# Editing a minibinder against a bacterial DUF3291 domain-containing protein

Target sequence: MEFHLAQINIGKMLAPIDSSVMAEFVANLDRINALAENSEGFVWRLKDDSNNATTIKVYNDDLIIVNMSVWEHPDYLFQYVYQSAHVEIFKRRKEWFERMSEMHMVLWYVPAGHKPSVNEAVEKLNFLRNNGETPLAFTFRKRFTAEEAASYNV

Starting binder, 79 residues: SLKKEGRKILKIKNKDELFKALKKFLKYLVEQYKKGKVASREIGEVLHDIFENAVDNMSAEELKRIGSFKRDVIKEMQK

This is the structural model for those sequences.
Amino acid sequence: MEFHLAQINIGKMLAPIDSSVMAEFVANLDRINALAENSEGFVWRLKDDSNNATTIKVYNDDLIIVNMSVWEHPDYLFQYVYQSAHVEIFKRRKEWFERMSEMHMVLWYVPAGHKPSVNEAVEKLNFLRNNGETPLAFTFRKRFTAEEAASYNV
Amino acid sequence: SLKKEGRKILKIKNKDELFKALKKFLKYLVEQYKKGKVASREIGEVLHDIFENAVDNMSAEELKRIGSFKRDVIKEMQK
Repeated sequence: MEFHLAQINIGKMLAPIDSSVMAEFVANLDRINALAENSEGFVWRLKDDSNNATTIKVYNDDLIIVNMSVWEHPDYLFQYVYQSAHVEIFKRRKEWFERMSEMHMVLWYVPAGHKPSVNEAVEKLNFLRNNGETPLAFTFRKRFTAEEAASYNV
Repeated sequence: SLKKEGRKILKIKNKDELFKALKKFLKYLVEQYKKGKVASREIGEVLHDIFENAVDNMSAEELKRIGSFKRDVIKEMQK
């Protein structure tokens, strides 16, 4: 069975999305999302009718936004995050988002063609927070293969 | 640990010396991989730790340079 790599990350904005504080972040969303869509190994990303995920509510907190995407392999996501123009926006993250004390991103494998729901992703993040990195939910700090995930016993 | 060594290199103040040391360190990782002493997964984790600890203190051009070293490492591991 072929697997793809799903990721979600969450950020808590310093101010409402329509504030002057967030304006430059918002101005870059379409460009950064297009960069992902044109990146090697990109499969899918969560979006609404406005071509981003800023209206998707999680955790009953209007300052929380999510970013979720699917990639053919973890290396492609890594390349997008650290080795593309995306890094210019990532370096500025503290201008827009609070520093979070608990894990705020997770990676997990899905069958090729599967598009994860937000609920699925939140369950994976909770699993990571409760158990640390395992083949079922992990981060780049401790990586696993799809084969390890498929054979892992809880 | 290999992550500790990478972080130590990132603290070098002179950027030319930093990049020389980093290139030498990554070449050492490939050598250890070829000897069976370091797994490819460990190298990937070390590379991620390097980028994660460098991102706030380096320019985009400097990060591209580290990315070039990473591509060379992956290529050498595949031979």

The site on the target combines a helical surface, bearing hydrophobic F78, Y82, V87 and F90 beside basic K91, R93 and K94, with a loop running from F140 to T145. The binder meets it with helices 3 and 4 and the loop between them.

Nothing here has been made or tested; all structures and outcomes are computed. Each candidate is built on, and compared with, the template, meaning the best design so far.

## Candidate 1

Q: Is predicted binding enhanced by R to E at position 41?

A: No, it is greatly diminished. In helix 3, binder R41 hydrogen-bonds to the backbone of target R143 and pairs with target E148. Glutamate leaves no reliable docking, perhaps because this template depends on those links. The edit is dropped.

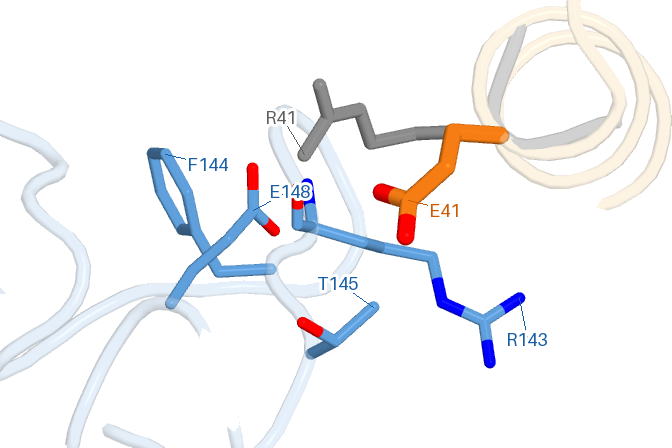
R to E at position 41, overlaid on the earlier pose, with the old side chain gray, the new one orange, and target R143 and E148 blue. In every panel, a dashed line is a polar contact in that particular model; the text follows the consensus of the predictions, so the two can differ.

## Candidate 2

Q: Should I expect A to L at position 60 to boost binding?

A: Yes, a boost is predicted. Binder A60, in helix 4, only grazes target E88, whereas the larger leucine rests against target Q83 and S84. That packing seems to outweigh the loss of binder E45's contacts with the target loop. This becomes the template.

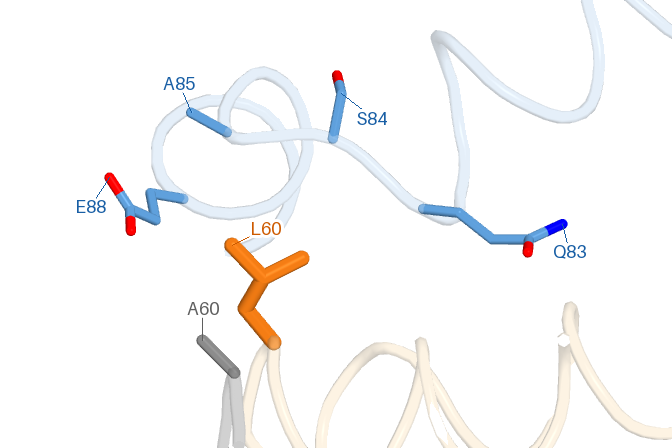
A to L at position 60, with target Q83, S84 and E88.

## Candidate 3

Q: How does R to E at position 41, with M to I at position 58, stack up against the template?

A: Far behind it in predicted binding. Binder I58 keeps the loop's backbone hydrogen bond to target K91, but binder E41 loses arginine's links to target R143 and E148. This echoes candidate 1, though isoleucine may contribute. Neither edit stays.

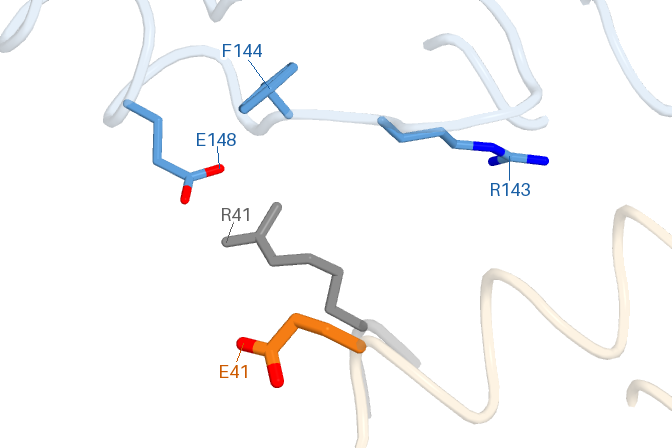
R to E at position 41, with target R143, F144 and E148.

## Candidate 4

Q: Do S to W at position 59 and L to Y at position 63 weaken or strengthen binding?

A: They sharply weaken predicted binding. Binder S59 lies at the fringe of target K91, and binder L63 sits against target V87. With both rings added, the binder cannot be placed confidently. Crowding is plausible, but either edit could be responsible, and both are discarded.

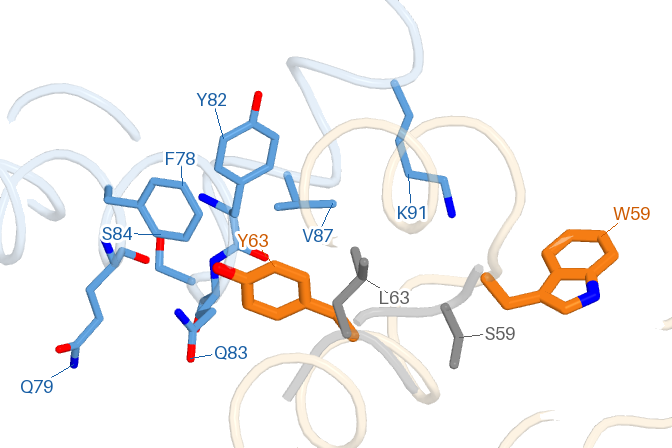
S to W at position 59 and L to Y at position 63, overlaid on the earlier pose, with target Y82, V87 and K91.

## Candidate 5

Q: How does predicted affinity change with E to D at position 52 and V to E at position 55?

A: It falls steeply. In the template's helix 3, E52 forms a salt bridge with target R141, and V55 covers target Y82 and F90. No dependable pose remains, possibly because one acid is shortened and another faces aromatic rings. The template stands.

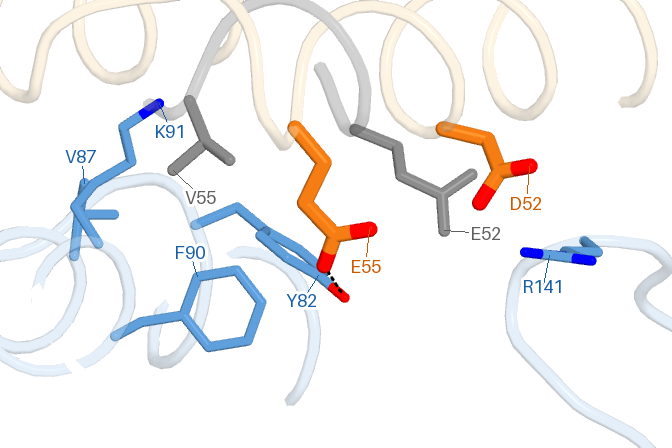
E to D at position 52 and V to E at position 55, with target Y82, F90 and R141.

## Candidate 6

Q: Is predicted binding enhanced by E to Q at position 52 and V to Q at position 55?

A: No, it is greatly diminished, and docking is uncertain. The glutamines remove the charge facing target R141 and bring a polar group to target Y82 and F90. Either could be costly, and neither is kept.

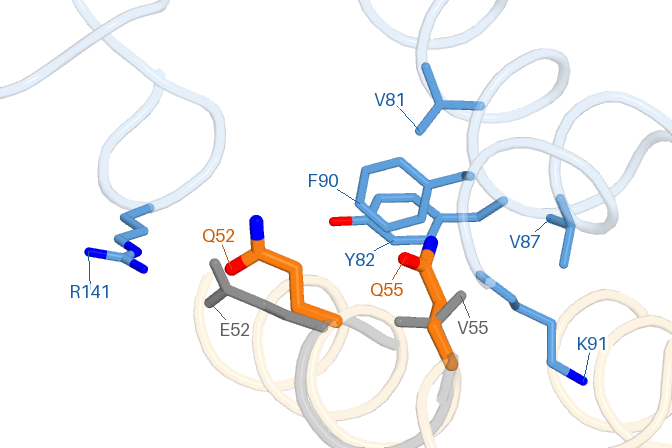
E to Q at position 52 and V to Q at position 55, overlaid on the earlier pose, with target Y82, F90 and R141.

## Candidate 7

Q: Should I expect K to L at position 70 and Q to M at position 78 to boost binding?

A: Yes, a large boost is predicted. In helix 4, binder K70 holds a positive charge near target R143; leucine removes it and lies against target Y82. Binder Q78 has no lasting partner, while methionine reaches target D75 and Y76. The pose shifts, and binder E45 regains the target loop. Reduced repulsion and new packing may both help. This becomes the template.

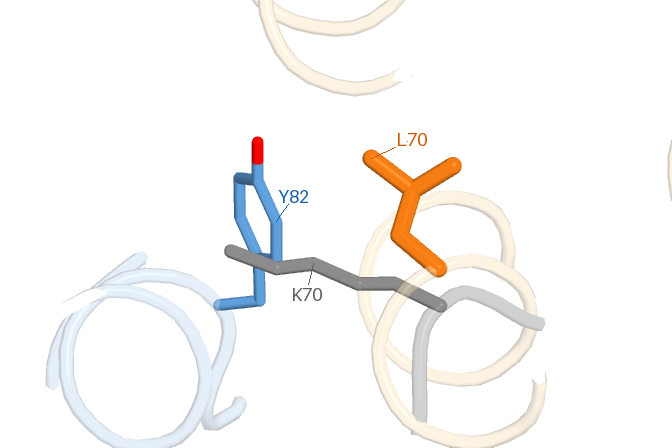
K to L at position 70, with target Y82 and the old binder overlaid on the new pose.

## Candidate 8

Q: How does H to Y at position 48, with L to F at position 70, stack up against the template?

A: Behind it in predicted binding. Binder Y48 touches target F78, F140 and R141 as histidine does, but loses the backbone hydrogen bond to target Y82. Binder F70 still meets that tyrosine, while binder R71 loses its hydrogen bonds to target Q79. The larger rings may disturb the fit, and both are dropped.

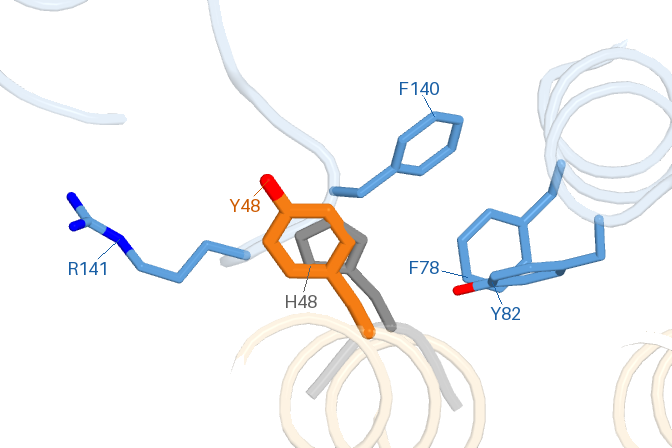
H to Y at position 48, with target F78, Y82, F140 and R141.

## Candidate 9

Q: Do G to D at position 44 and M to D at position 58 weaken or strengthen binding?

A: They weaken predicted binding. Binder G44 hardly reaches the target; aspartate forms a salt bridge with target R143 but also approaches target D75, where repulsion may offset the gain. Binder D58 retains the backbone bond to target K91. The effects are not separated, and the template stands.

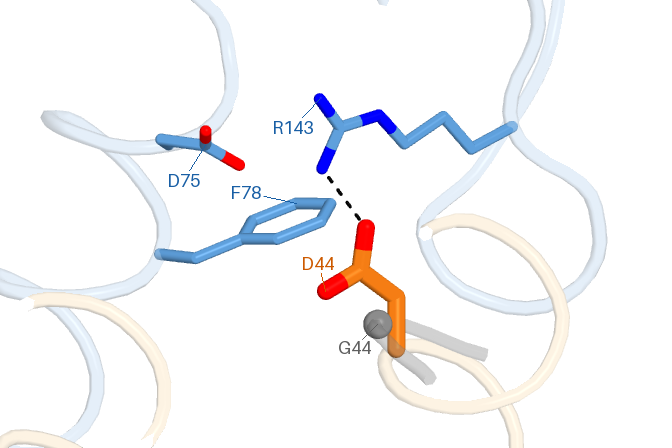
G to D at position 44, with target D75, F78 and R143.

## Candidate 10

Q: What happens to predicted affinity with K to Q at position 3 and I to S at position 74?

A: It holds steady. Binder position 3, in helix 1, makes little contact either way. Binder I74 lies against target D75, F78, Q79 and Y82; serine trades some of that packing for hydrogen bonds to target D75 and Q79, apparently an even exchange. Neither edit is adopted.

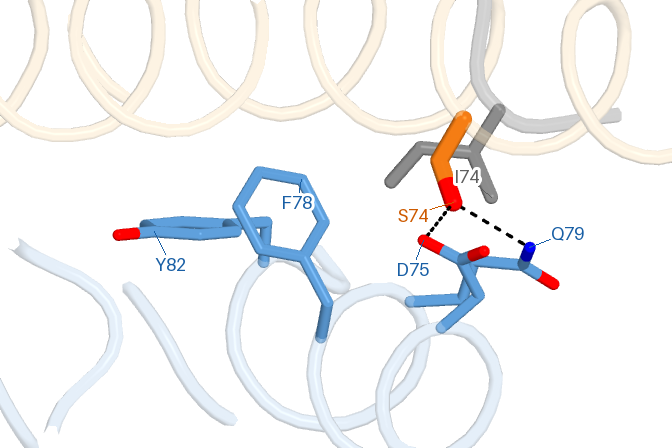
I to S at position 74, with target D75, F78, Q79 and Y82.

## Candidate 11

Q: Is predicted binding enhanced by S to Y at position 59?

A: No, it is essentially unaltered. In the binder's loop, tyrosine merely brushes target K91, as serine does, so the ring seems to find little to cover. The template keeps serine.

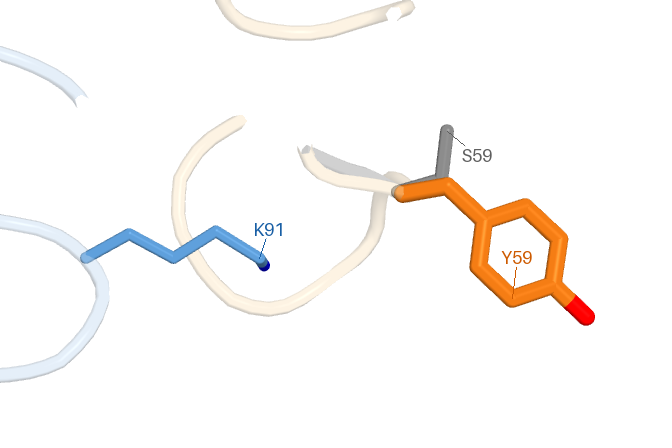
S to Y at position 59, with target K91.

## Candidate 12

Q: Should I expect G to M at position 44 to boost binding?

A: No, expect no change. Methionine settles against target F78 and R143, which glycine only skims. However, binder H48 loses target F78 and binder E45 stops packing against target R143, suggesting that methionine displaces its neighbours. Glycine stays.

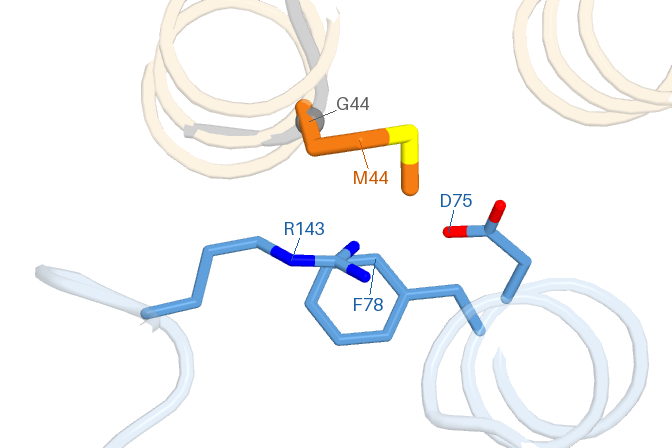
G to M at position 44, with target D75, F78 and R143.

## Candidate 13

Q: How does V to Y at position 55 stack up against the template?

A: Roughly level in predicted binding. Tyrosine preserves valine's contact with target F90 and backbone bond to target K91, and also reaches target R93. This spot appears to accept a ring without rewarding it, and valine stays.

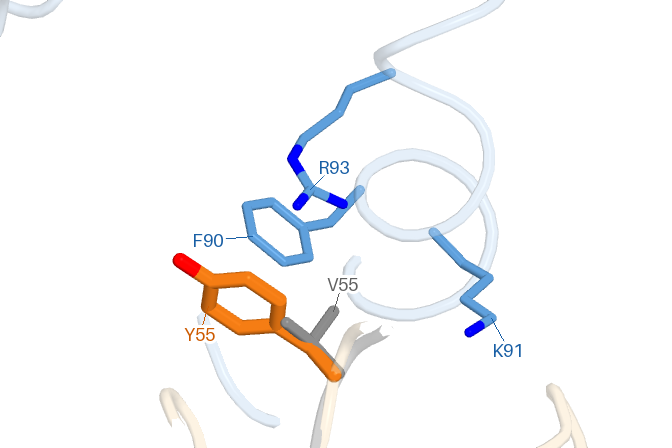
V to Y at position 55, with target F90, K91 and R93.

## Candidate 14

Q: Do R to E at position 41 and H to W at position 48 weaken or strengthen binding?

A: They strengthen predicted binding. Binder W48 keeps histidine's contacts and extends its packing to target Y82 and F90, as might suit a broad ring among aromatics. Binder E41 gives up the salt bridge to target E148 but lies along target R143, F144 and T145. Its earlier cost therefore seems to depend on context. Neither edit is tried alone here, and both enter the template.

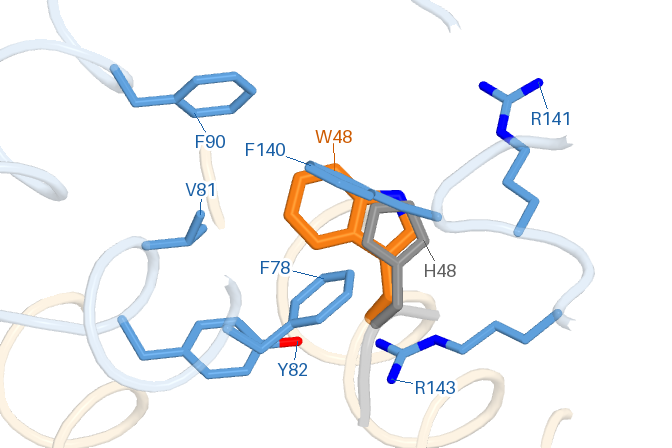
H to W at position 48, with target F78, Y82, F90, F140 and R141.

## Candidate 15

Q: How does predicted affinity change with E to K at position 41?

A: It holds steady. Lysine still touches target R143 and restores the salt bridge to target E148, but gives up target F144 and T145. Either charge appears workable in this template, which keeps glutamate.

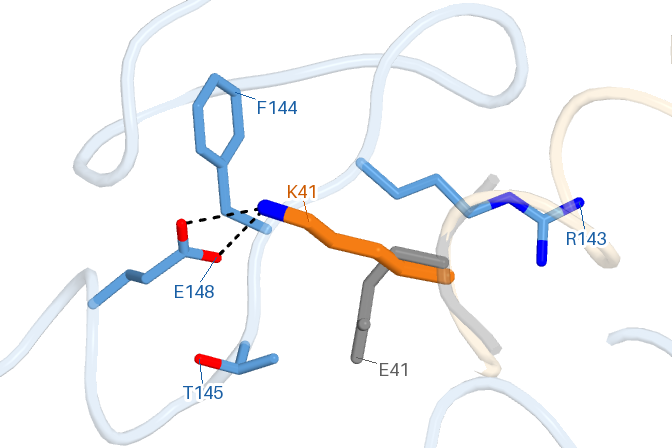
E to K at position 41, with target R143, F144, T145 and E148.

## Candidate 16

Q: Is predicted binding enhanced by F to Y at position 51 and K to S at position 64?

A: No, it is greatly diminished. Binder F51 nestles among target Y82, V87 and F90; tyrosine adds a hydroxyl and loses the valine contact. Binder S64 meets target Q83 but forfeits lysine's salt bridge to target E88. The pose shifts, and either loss could matter. Both edits are dropped.

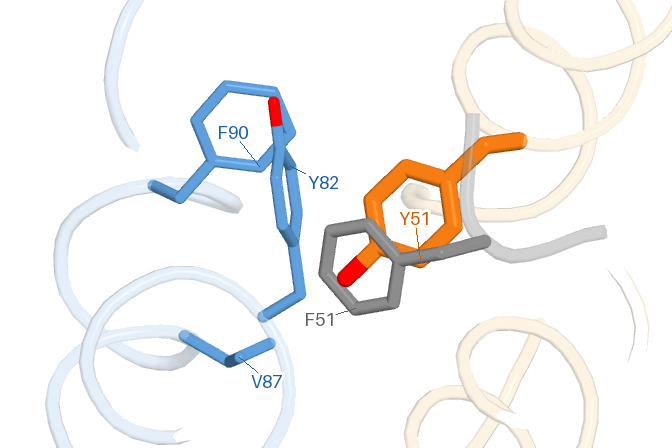
F to Y at position 51, with target Y82, V87 and F90.

## Candidate 17

Q: Should I expect E to D at position 45 to boost binding?

A: No, expect a steep decline. Binder E45 stretches along target R141, K142 and R143, hydrogen-bonding to the backbone of the last. Aspartate makes only a salt bridge with target R141. Since the charge is unchanged, reach is the likely issue. Glutamate stays.

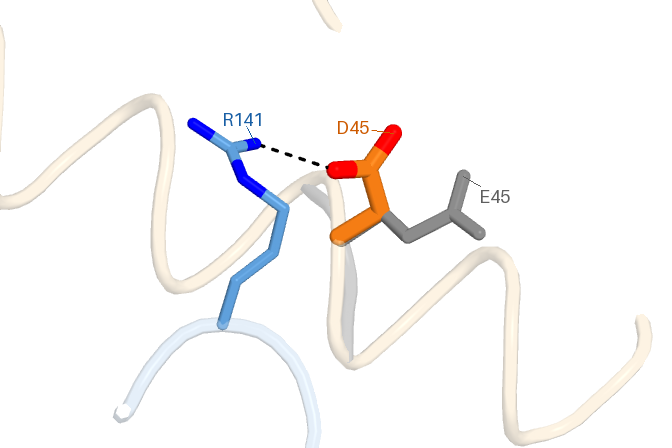
E to D at position 45, with target R141 and the old binder overlaid on the new pose.

## Candidate 18

Q: How does E to D at position 52, with K to R at position 75, stack up against the template?

A: Far behind it in predicted binding. Binder D52 loses the salt bridge to target R141, binder R75 loses lysine's contact with target Q79, and binder W48 parts from target F90. Conserving charge seems insufficient to conserve fit, though the blame cannot be divided. The template stands.

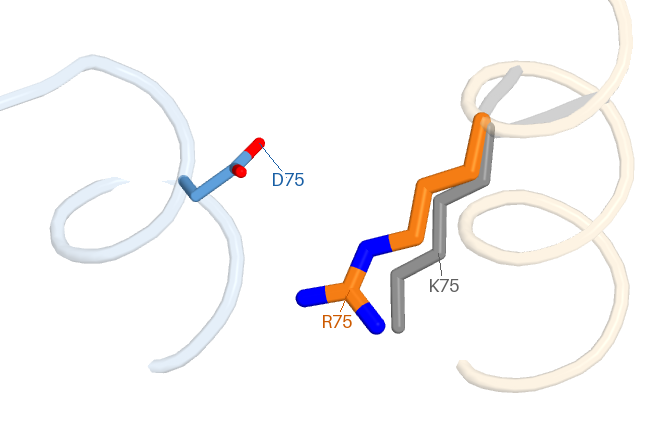
K to R at position 75, with target D75 and the old binder overlaid on the new pose.

## Candidate 19

Q: Do E to Y at position 52 and D to E at position 56 weaken or strengthen binding?

A: Neither; predicted binding is steady. Binder Y52 exchanges the salt bridge to target R141 for contact with target F90. Binder E56 keeps aspartate's pairing with target K94 but not with target R93. Aromatic packing may compensate for the lost bridges. Neither edit is kept.

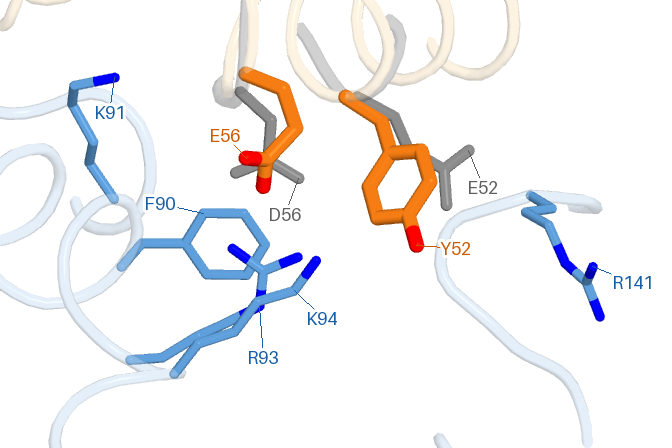
E to Y at position 52 and D to E at position 56, with target F90, R93, K94 and R141.

## The resulting design

The best design is candidate 14, with a confidently modelled interface and predicted binding far ahead of the start. It carries R to E at position 41, H to W at position 48, A to L at position 60, K to L at position 70 and Q to M at position 78.

Final sequence: SLKKEGRKILKIKNKDELFKALKKFLKYLVEQYKKGKVASEEIGEVLWDIFENAVDNMSLEELKRIGSFLRDVIKEMMK

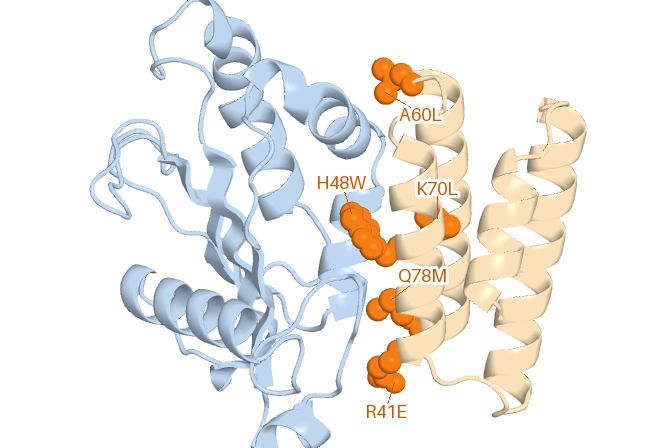
The final complex, with the target pale blue, the binder pale orange and side chains that differ from the start as orange spheres.

## What this target wants

The predictions favor hydrophobic cover for target F78, Y82, V87 and F90, supplied by binder W48, F51, V55, L63 and L70, with binder L60 and M78 extending the packing along helix 4. Among the adopted edits, only leucine at position 60 shows its benefit alone.

Around that core, they favor the reach of glutamate at binder position 45, toward the backbone of target R143. The best design also pairs binder E52 with target R141, binder D56 with target R93 and K94, and binder K64 with target E88. Binder position 41 accepts either charge in the final template, though glutamate is costly in early ones.

The predictions argue against shortening binder E45. Less certainly, because the edits come in pairs, they disfavor aspartate at binder position 52, glutamate or glutamine at 55, tyrosine at 48, 51 or 63, serine at 64, and an acid at 44 beside target D75.